# Fitting an antibody to a helix-turn-helix regulator

Burying a greasy patch is awkward when charged side chains crowd its edges. A binder has to cover the hydrocarbon while accommodating polar groups that would otherwise be surrounded by water. That was the problem posed by this site on a helix-turn-helix transcriptional regulator from Lactobacillales.

Target sequence: MNKYRVAELRKKRGWTQEVLAEKANITVRTIQRIENGTDVSLDTLASISNALLVPVSELFERIDEEAKEVEIMDMSKTAYSTEI

Starting antibody Fv: VH: EVQLQESGPSLVKPSQTLSLTCSVTGDSVSRDLWSWIRKFPGNKLEYMGYILDERSIYYHPSLKSRISITRDTSKNQYYLQLNSVTTEDTATYYCARGLLDYWGQGTSVTVSS VL: DIVLTQSPATLSVTPGDSVSLSCRASQSIVNKLHWYQQKSHESPRLLIKYATQSMSGIPSRFSGSGSGTDFTLSINSVETEDFGMYFCQQYLTDNFTFGGGTKLEIK

In silico complex, binder last:
């Protein structure tokens, strides 16, 4: 059970992990970690959301929309009020 | 290459439902996120919501009680329904892809008796 | 909601002038900001994505800068075709918001 739905969204586009990593300008290892449920920084999620052309909220496994918003805002505060 | 085109009525009476269609060519509605935006007189833009798939739909909170966004992947189209319209819903309506990189031409809708 | 405040509301210039358009966010949006141009009777055109990256086909006189809360669209040596409305838009949260716009007009 993954925290993130990155694999689902990547596969919808027919992309390998390598293709997503290239489009997001991050390492394949980072994609592998995310798809295995490892927590990552908001900067990393932002890069992936830009590559997949979706809001960061859609990278999270389906939970309440308000809970997604709160988590994104909390991550924004932790990354010196930057984020996505 | 990607093209979006809005279609629907240009005049709707108050209390009725506004129904618009976005026809997409050069991309698949099933694979990307698709948005509706409107522009009021006076150049104010308002984001209305998106559909990514039937489980991933977002509606602007002020519209949530009366808006519906759906899609028909076999026709490569997606739709806007806005119930119980008032004159304040008079606007130009746009469909757009993803994080708004491609926009349709827009369709002007007037809500009037 | 994340409020985007654009200034000035109207900017009157002579072709050849260089100008800067401001967009300020009510809280940090990192680089999740787009700049659009909308000329009369046209749909919005994406000029700058991710605060600083020009879209393909956009003249080099357009550039974006900033991050966090303060963003700038710069136009070096304005041409007559550049007059129109300019909007910023944030997409950090699902409630995408637009600035009120800056009208670039001929002096």
């Amino acid at each position: 059970m993954n925290k993130y739905r990155v694999a689902e969204l990547r596969k919808k586009r027919g992309w390998t992990q390598e293709v997503l990593a290239e489009k997001a300008n991050i390492t394949v290892r980072t994609i592998q970690r995310i798809e295995n449920g490892t927590d990552v920084s908001l900067d990393t999620l932002a890069s992936i959301s830009n590559a997949l052309l979706v809001p960061v909220s859609e990278l999270f496994e389906r939970i309440d929309e308000e809970a997604k918003e709160v988590e994104i805002m909390d991550m924004s505060k932790t990354a010196y009020s930057t984020e996505i | 290459e990607v093209q979006l085109q809005e279609s629907g009525p240009s005049l709707v009476k108050p209390s009725q439902t506004l129904s618009l269609t976005c026809s997409v060519t050069g991309d698949s509605v099933s694979r990307d996120l698709w948005s509706w935006i409107r522009k009021f007189p006076g150049n104010k833009l308002e984001y209305m919501g998106y559909i990514l798939d039937e489980r991933s739909i977002y509606y602007h909170p002020s519209l949530k009680s009366r808006i519906s966004i759906t899609r028909d992947t076999s026709k490569n189209q997606y739709y806007l329904q806005l119930n119980s319209v008032t004159t304040e819903d008079t606007a130009t309506y746009y469909c757009a892809r993803g994080l708004l990189d491609y926009w349709g031409q827009g369709t002007s809708v007037t809500v009037s008796s | 909601d994340i409020v985007l405040t654009q200034s000035p509301a109207t900017l009157s210039v002579t072709p050849g002038d260089s100008v800067s358009l401001s967009c300020r966010a009510s809280q940090s949006i990192v680089n999740k900001l787009h700049w659009y141009q909308q000329k009369s009777h046209e749909s919005p055109r994406l000029l700058i994505k991710y605060a600083t990256q020009s879209m393909s086909g956009i003249p080099s006189r357009f550039s974006g800068s900033g991050s966090g809360t303060d963003f700038t669209l710069s136009i070096n040596s304005v041409e007559t075709e550049d007059f129109g409305m300019y909007f910023c838009q944030q997409y950090l949260t699902d409630n995408f918001t637009f600035g009120g716009g800056t009208k670039l007009e001929i002096k």

Nothing was tested at the bench, so all structures and binding effects here are model predictions. HC and LC mark the antibody's heavy and light chains, each numbered sequentially, and residues without a prefix belong to the target. Each mutant was built on, and compared with, the best design so far, which I call the working design.

## 1. HC Y50W and LC L92S

As I read the prediction, HC Y50W with LC L92S was a large loss for binding. The tyrosine in CDR-H2 had rested against P55 and E58 and hydrogen-bonded to E58, while the CDR-L3 leucine grazed I72. The mutant could not be placed reliably. Tryptophan's bulk and missing hydroxyl are plausible culprits, but neither mutation was tested alone.

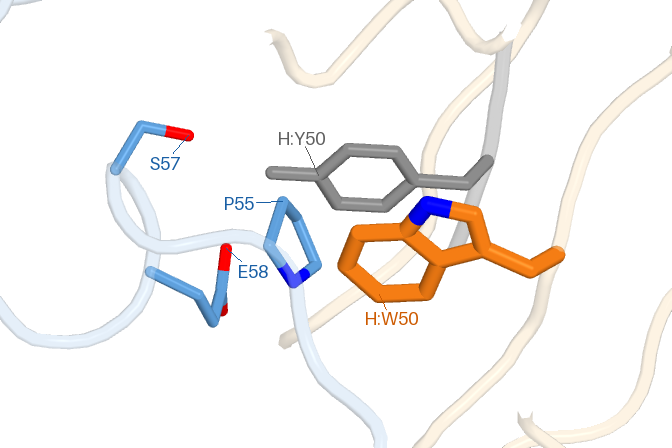
HC Y50W near P55, S57 and E58, with the old side chain gray, the new one orange and target residues blue. Only one of the repeated predictions is pictured each time, with dashes for its possible hydrogen bonds; the text follows the consensus of the predictions, so the two can differ.

## 2. HC R31W and LC V30Y

Predicted affinity following HC R31W and LC V30Y decreased sharply. The CDR-H1 arginine had only brushed K12 and R13, and the CDR-L1 valine D43 and E83. No trustworthy complex emerged with the aromatics, and such faint original contacts do not explain why.

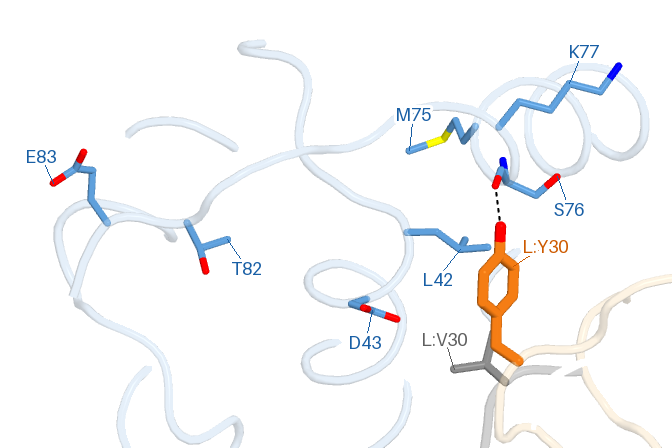
LC V30Y with the surrounding target residues, including L42, D43 and E83.

## 3. HC S56N

Judged against the working design, HC S56N conferred greatly diminished binding in the model. This CDR-H2 serine had hydrogen-bonded to R5, E58 and R62. Asparagine left the binding geometry uncertain, perhaps because its longer amide could not fit where a compact hydroxyl had.

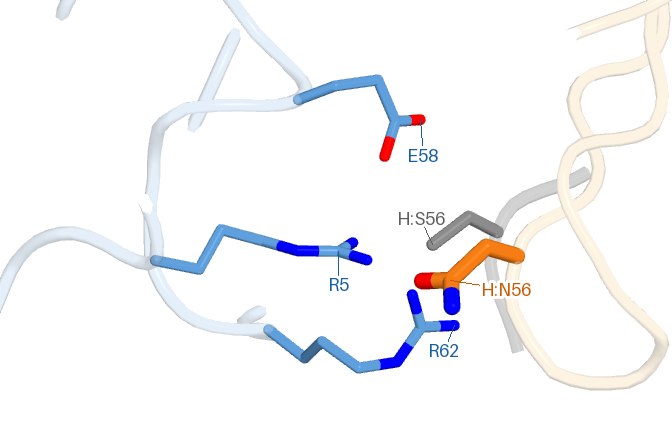
HC S56N, laid onto the earlier design's pose, near R5, E58 and R62.

## 4. HC R55E

When HC R55E went into CDR-H2, predicted affinity fell. The arginine had sat near the like charges of R5 and R62, which glutamate might complement. However, it had also formed a salt bridge with E8 and touched R62, with a backbone hydrogen bond there. The mutant had no dependable pose; reversing the charge may have turned attraction to E8 into repulsion.

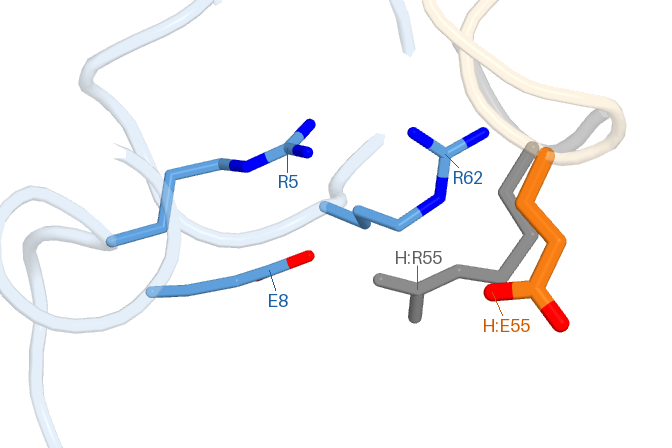
HC R55E, laid onto the earlier design's pose, near R5, E8 and R62.

## 5. LC K32L

There was reason to expect that LC K32L made binding stronger. The CDR-L1 lysine had lain against A46 and hydrogen-bonded to its backbone, as well as to S49 and N50. Leucine kept only the packing against A46. Those bonds may not have repaid the cost of stripping water from a charged amine. This became the working design.

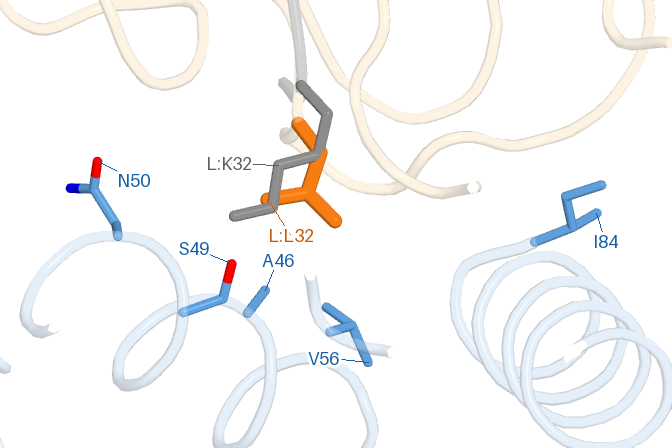
LC K32L near A46, S49 and N50.

## 6. HC R31G and HC L52D

HC R31G with HC L52D seemed to diminish predicted affinity severely. Glycine gave up a glancing contact with K12. In CDR-H2, a leucine nestled against V54 and E58 became an aspartate facing E58's negative charge, and the salt bridge from HC D32 to R13 also vanished. Swapping packing for repulsion looks costly, although glycine may have contributed.

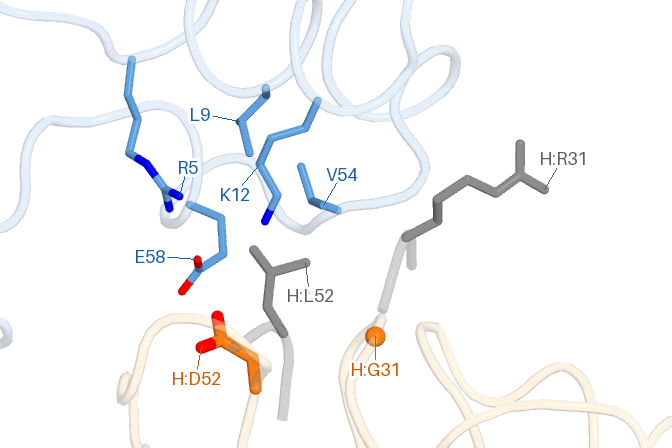
HC L52D and HC R31G, shown with R5, L9, K12, V54 and E58.

## 7. LC D94S

To my eye, the model made LC D94S a gain for binding. The CDR-L3 aspartate had hydrogen-bonded to S57 but sat near the acidic E65. Serine held S57 through a backbone hydrogen bond and probably relieved the repulsion. Nearby, LC L92 gained packing and a backbone-to-backbone bond with V56. The mutation was kept.

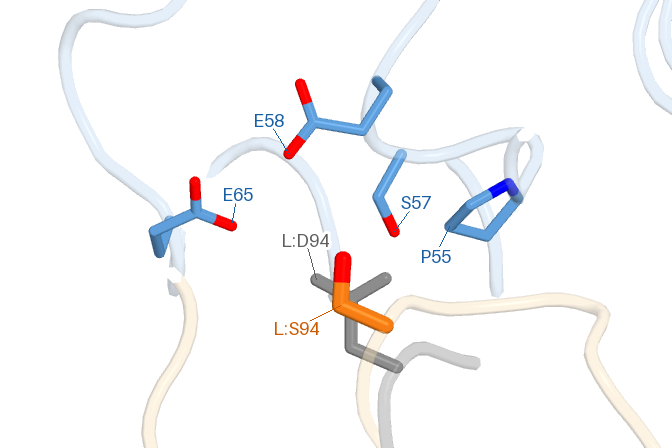
LC D94S near S57, E58 and E65.

## 8. LC S28G and LC Y50L

Computed affinity following LC S28G and LC Y50L decreased. Glycine in CDR-L1 preserved the backbone bond to S76 but lost serine's contact with Y80. Leucine in CDR-L2 still touched N50, without tyrosine's hydrogen bond to that residue's backbone. The bond between LC L92 and V56 also went. Either mutation could have been responsible.

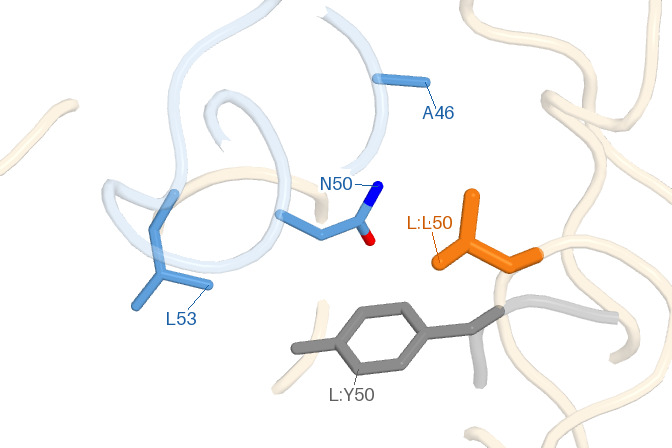
LC Y50L near A46, N50 and L53.

## 9. LC Y50V

Against the working design, LC Y50V conferred improved predicted binding, and it was carried forward. Like leucine, valine stayed against N50 and gave up the hydrogen bond, so that bond appeared dispensable. Valine's compact shape may have fitted better, or the glycine may have hurt the previous mutant; the contacts do not settle it.

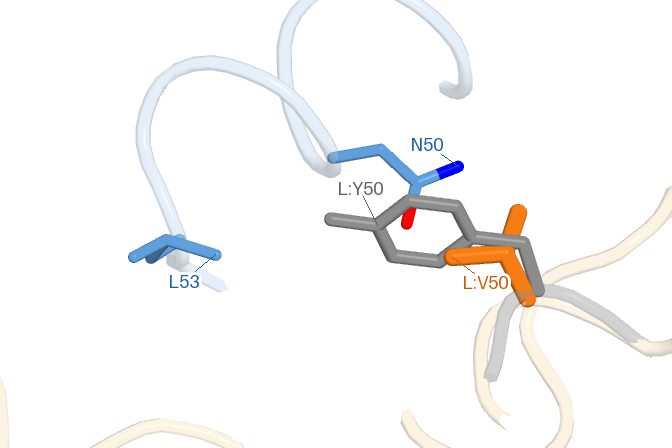
LC Y50V beside N50 and L53.

## 10. LC F96Y

With LC F96Y in CDR-L3, modelled affinity fell. Both rings lay against P55, but the added hydroxyl found no target partner. LC L92 lost its packing with V56 and LC I2 with M73, suggesting that even this small polar addition disturbed the fit.

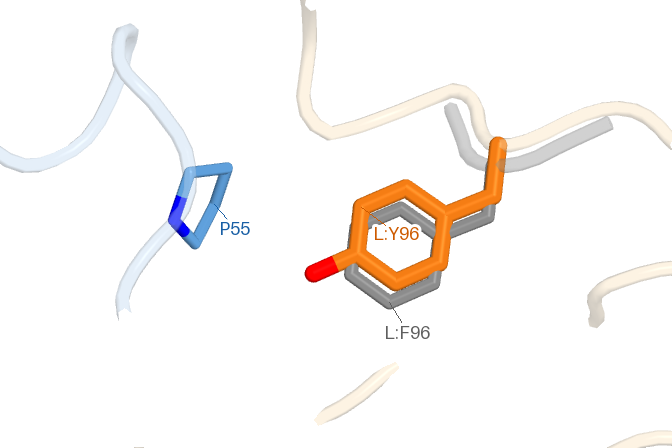
LC F96Y beside P55.

## 11. LC S94M

The model gave reason to expect that LC S94M made binding much weaker. Methionine reached across S57, E65 and E69, exchanging the backbone bond to S57 for one to E69, while LC T93 lost contact with I72. A long, greasy side chain presumably suited this acidic patch poorly, despite touching more of it.

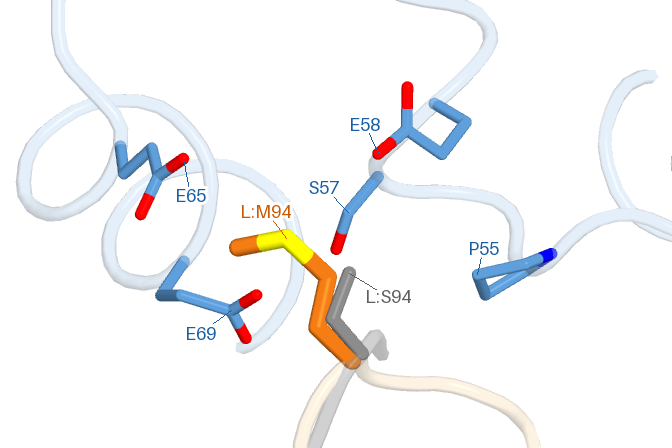
LC S94M near S57, E58, E65 and E69.

## 12. HC L99F

HC L99F appeared to reduce affinity in the model. The CDR-H3 leucine had covered L53 and V54, and phenylalanine extended that coverage to P55. Meanwhile, LC L92 lost its packing against V56, so the larger ring may have won its contact at another loop's expense.

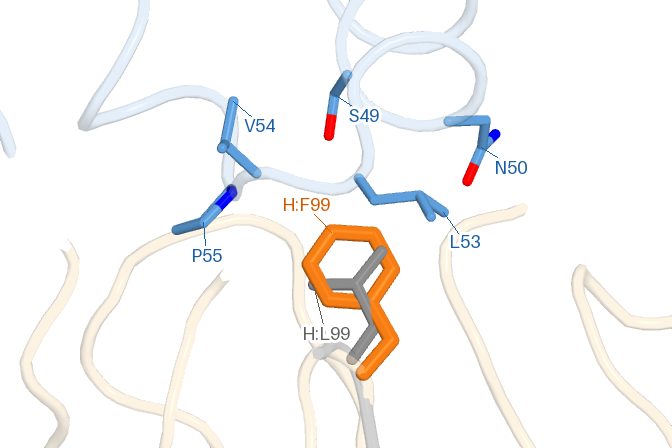
HC L99F near L53, V54 and P55.

## 13. HC L33M

The way I see it, HC L33M was a predicted non-event for binding. Leucine in CDR-H1 had skimmed L53, V54 and P55, and methionine settled more firmly against the latter pair. Either hydrophobic side chain apparently served, and the working design kept leucine.

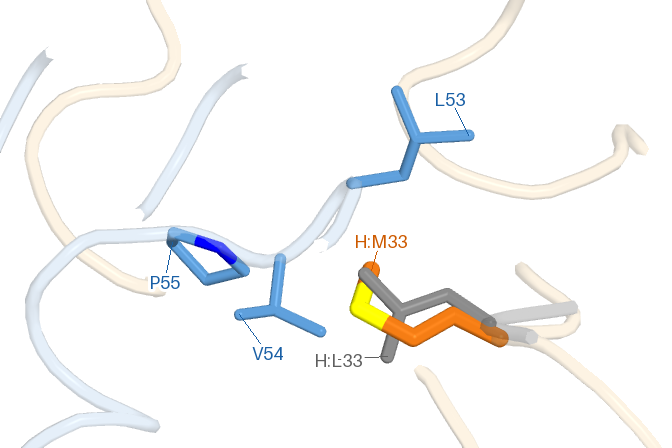
HC L33M near L53, V54 and P55.

## 14. LC Q27L and LC M55V

Predicted affinity after LC Q27L and LC M55V increased, and both were adopted. The CDR-L1 glutamine had touched M73 and hydrogen-bonded to its backbone and to S76. Leucine retained just the packing, a natural match for methionine. LC position 55, in CDR-L2, made no lasting target contact before or after, but an indirect contribution cannot be excluded.

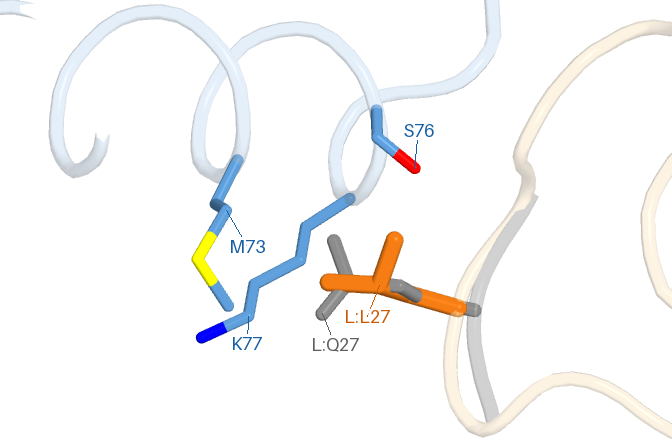
LC Q27L near M73, S76 and K77.

## 15. HC Y50R

Compared with the working design, HC Y50R conferred poorer computed binding. Arginine formed a salt bridge with E58 in place of tyrosine's hydrogen bond, but abandoned P55. The charge pair was apparently no substitute for a ring that covered proline while offering glutamate a hydroxyl.

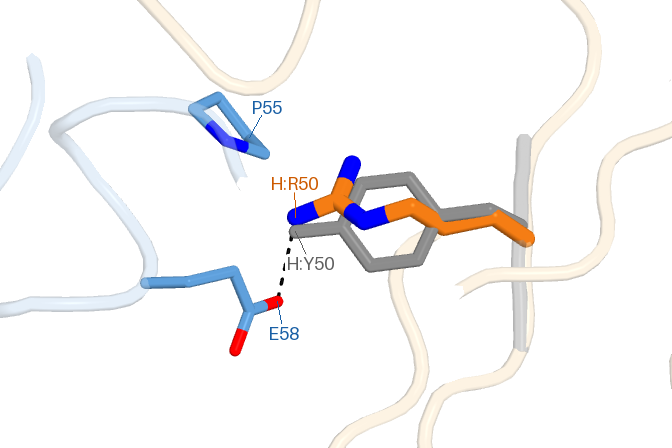
HC Y50R beside P55 and E58.

## 16. LC N95H

When LC N95H entered CDR-L3, predicted affinity held about steady. Asparagine and histidine alike made only passing contact with E69, probably too little to matter. Asparagine stayed.

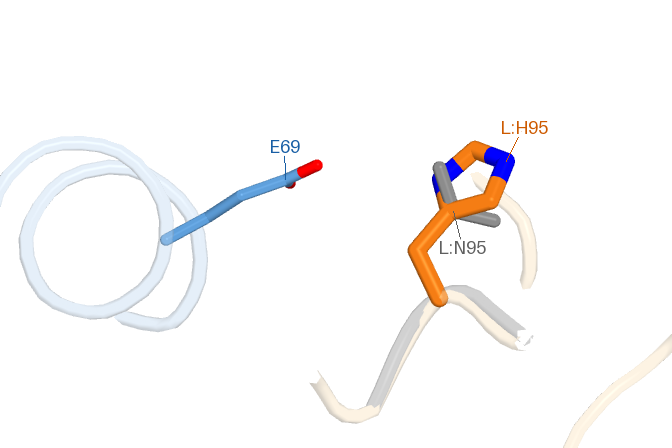
LC N95H near E69.

## The resulting design

The best design was mutant 14, carrying LC Q27L, K32L, Y50V, M55V and D94S. Its interface was modelled with confidence, and it was predicted to bind far better than the starting antibody.

Final sequence: VH: EVQLQESGPSLVKPSQTLSLTCSVTGDSVSRDLWSWIRKFPGNKLEYMGYILDERSIYYHPSLKSRISITRDTSKNQYYLQLNSVTTEDTATYYCARGLLDYWGQGTSVTVSS VL: DIVLTQSPATLSVTPGDSVSLSCRASLSIVNLLHWYQQKSHESPRLLIKVATQSVSGIPSRFSGSGSGTDFTLSINSVETEDFGMYFCQQYLTSNFTFGGGTKLEIK

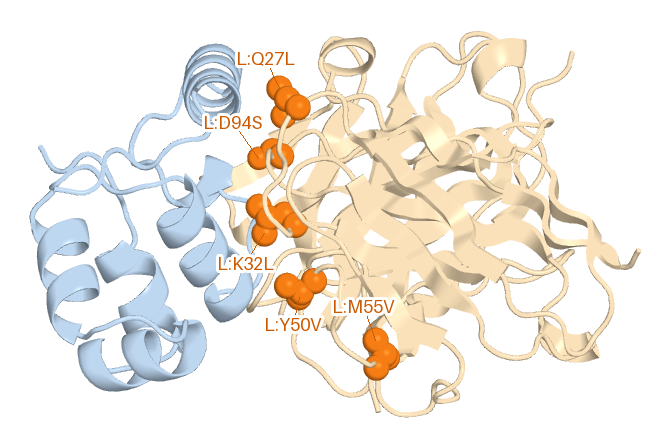
The final complex, with the target pale blue, the binder pale orange and side chains that differ from the start as orange spheres.

## What this target wants

The predictions favored hydrophobic cover for the stretch from L53 to V56, supplied by HC L33, HC L99, LC L92 and LC F96. They also favored tyrosine at HC position 50, serving both P55 and E58. Modest aliphatic side chains suited the light chain's other contacts: LC L32 at A46, LC V50 at N50 and, with its effect never isolated, LC L27 at M73.

Polar contacts completed the modelled interface. HC D32 and HC D53 paired with R13 and K12, while small, neutral serines at HC position 56 and LC position 94 met R5 and S57.

The predictions argued against enlarging those serines, placing acids near E8, E58 or E65, and adding bulk or a hydroxyl beside P55. Extra contacts did not guarantee better predicted binding, and giving up a hydrogen bond was often acceptable when the packing remained.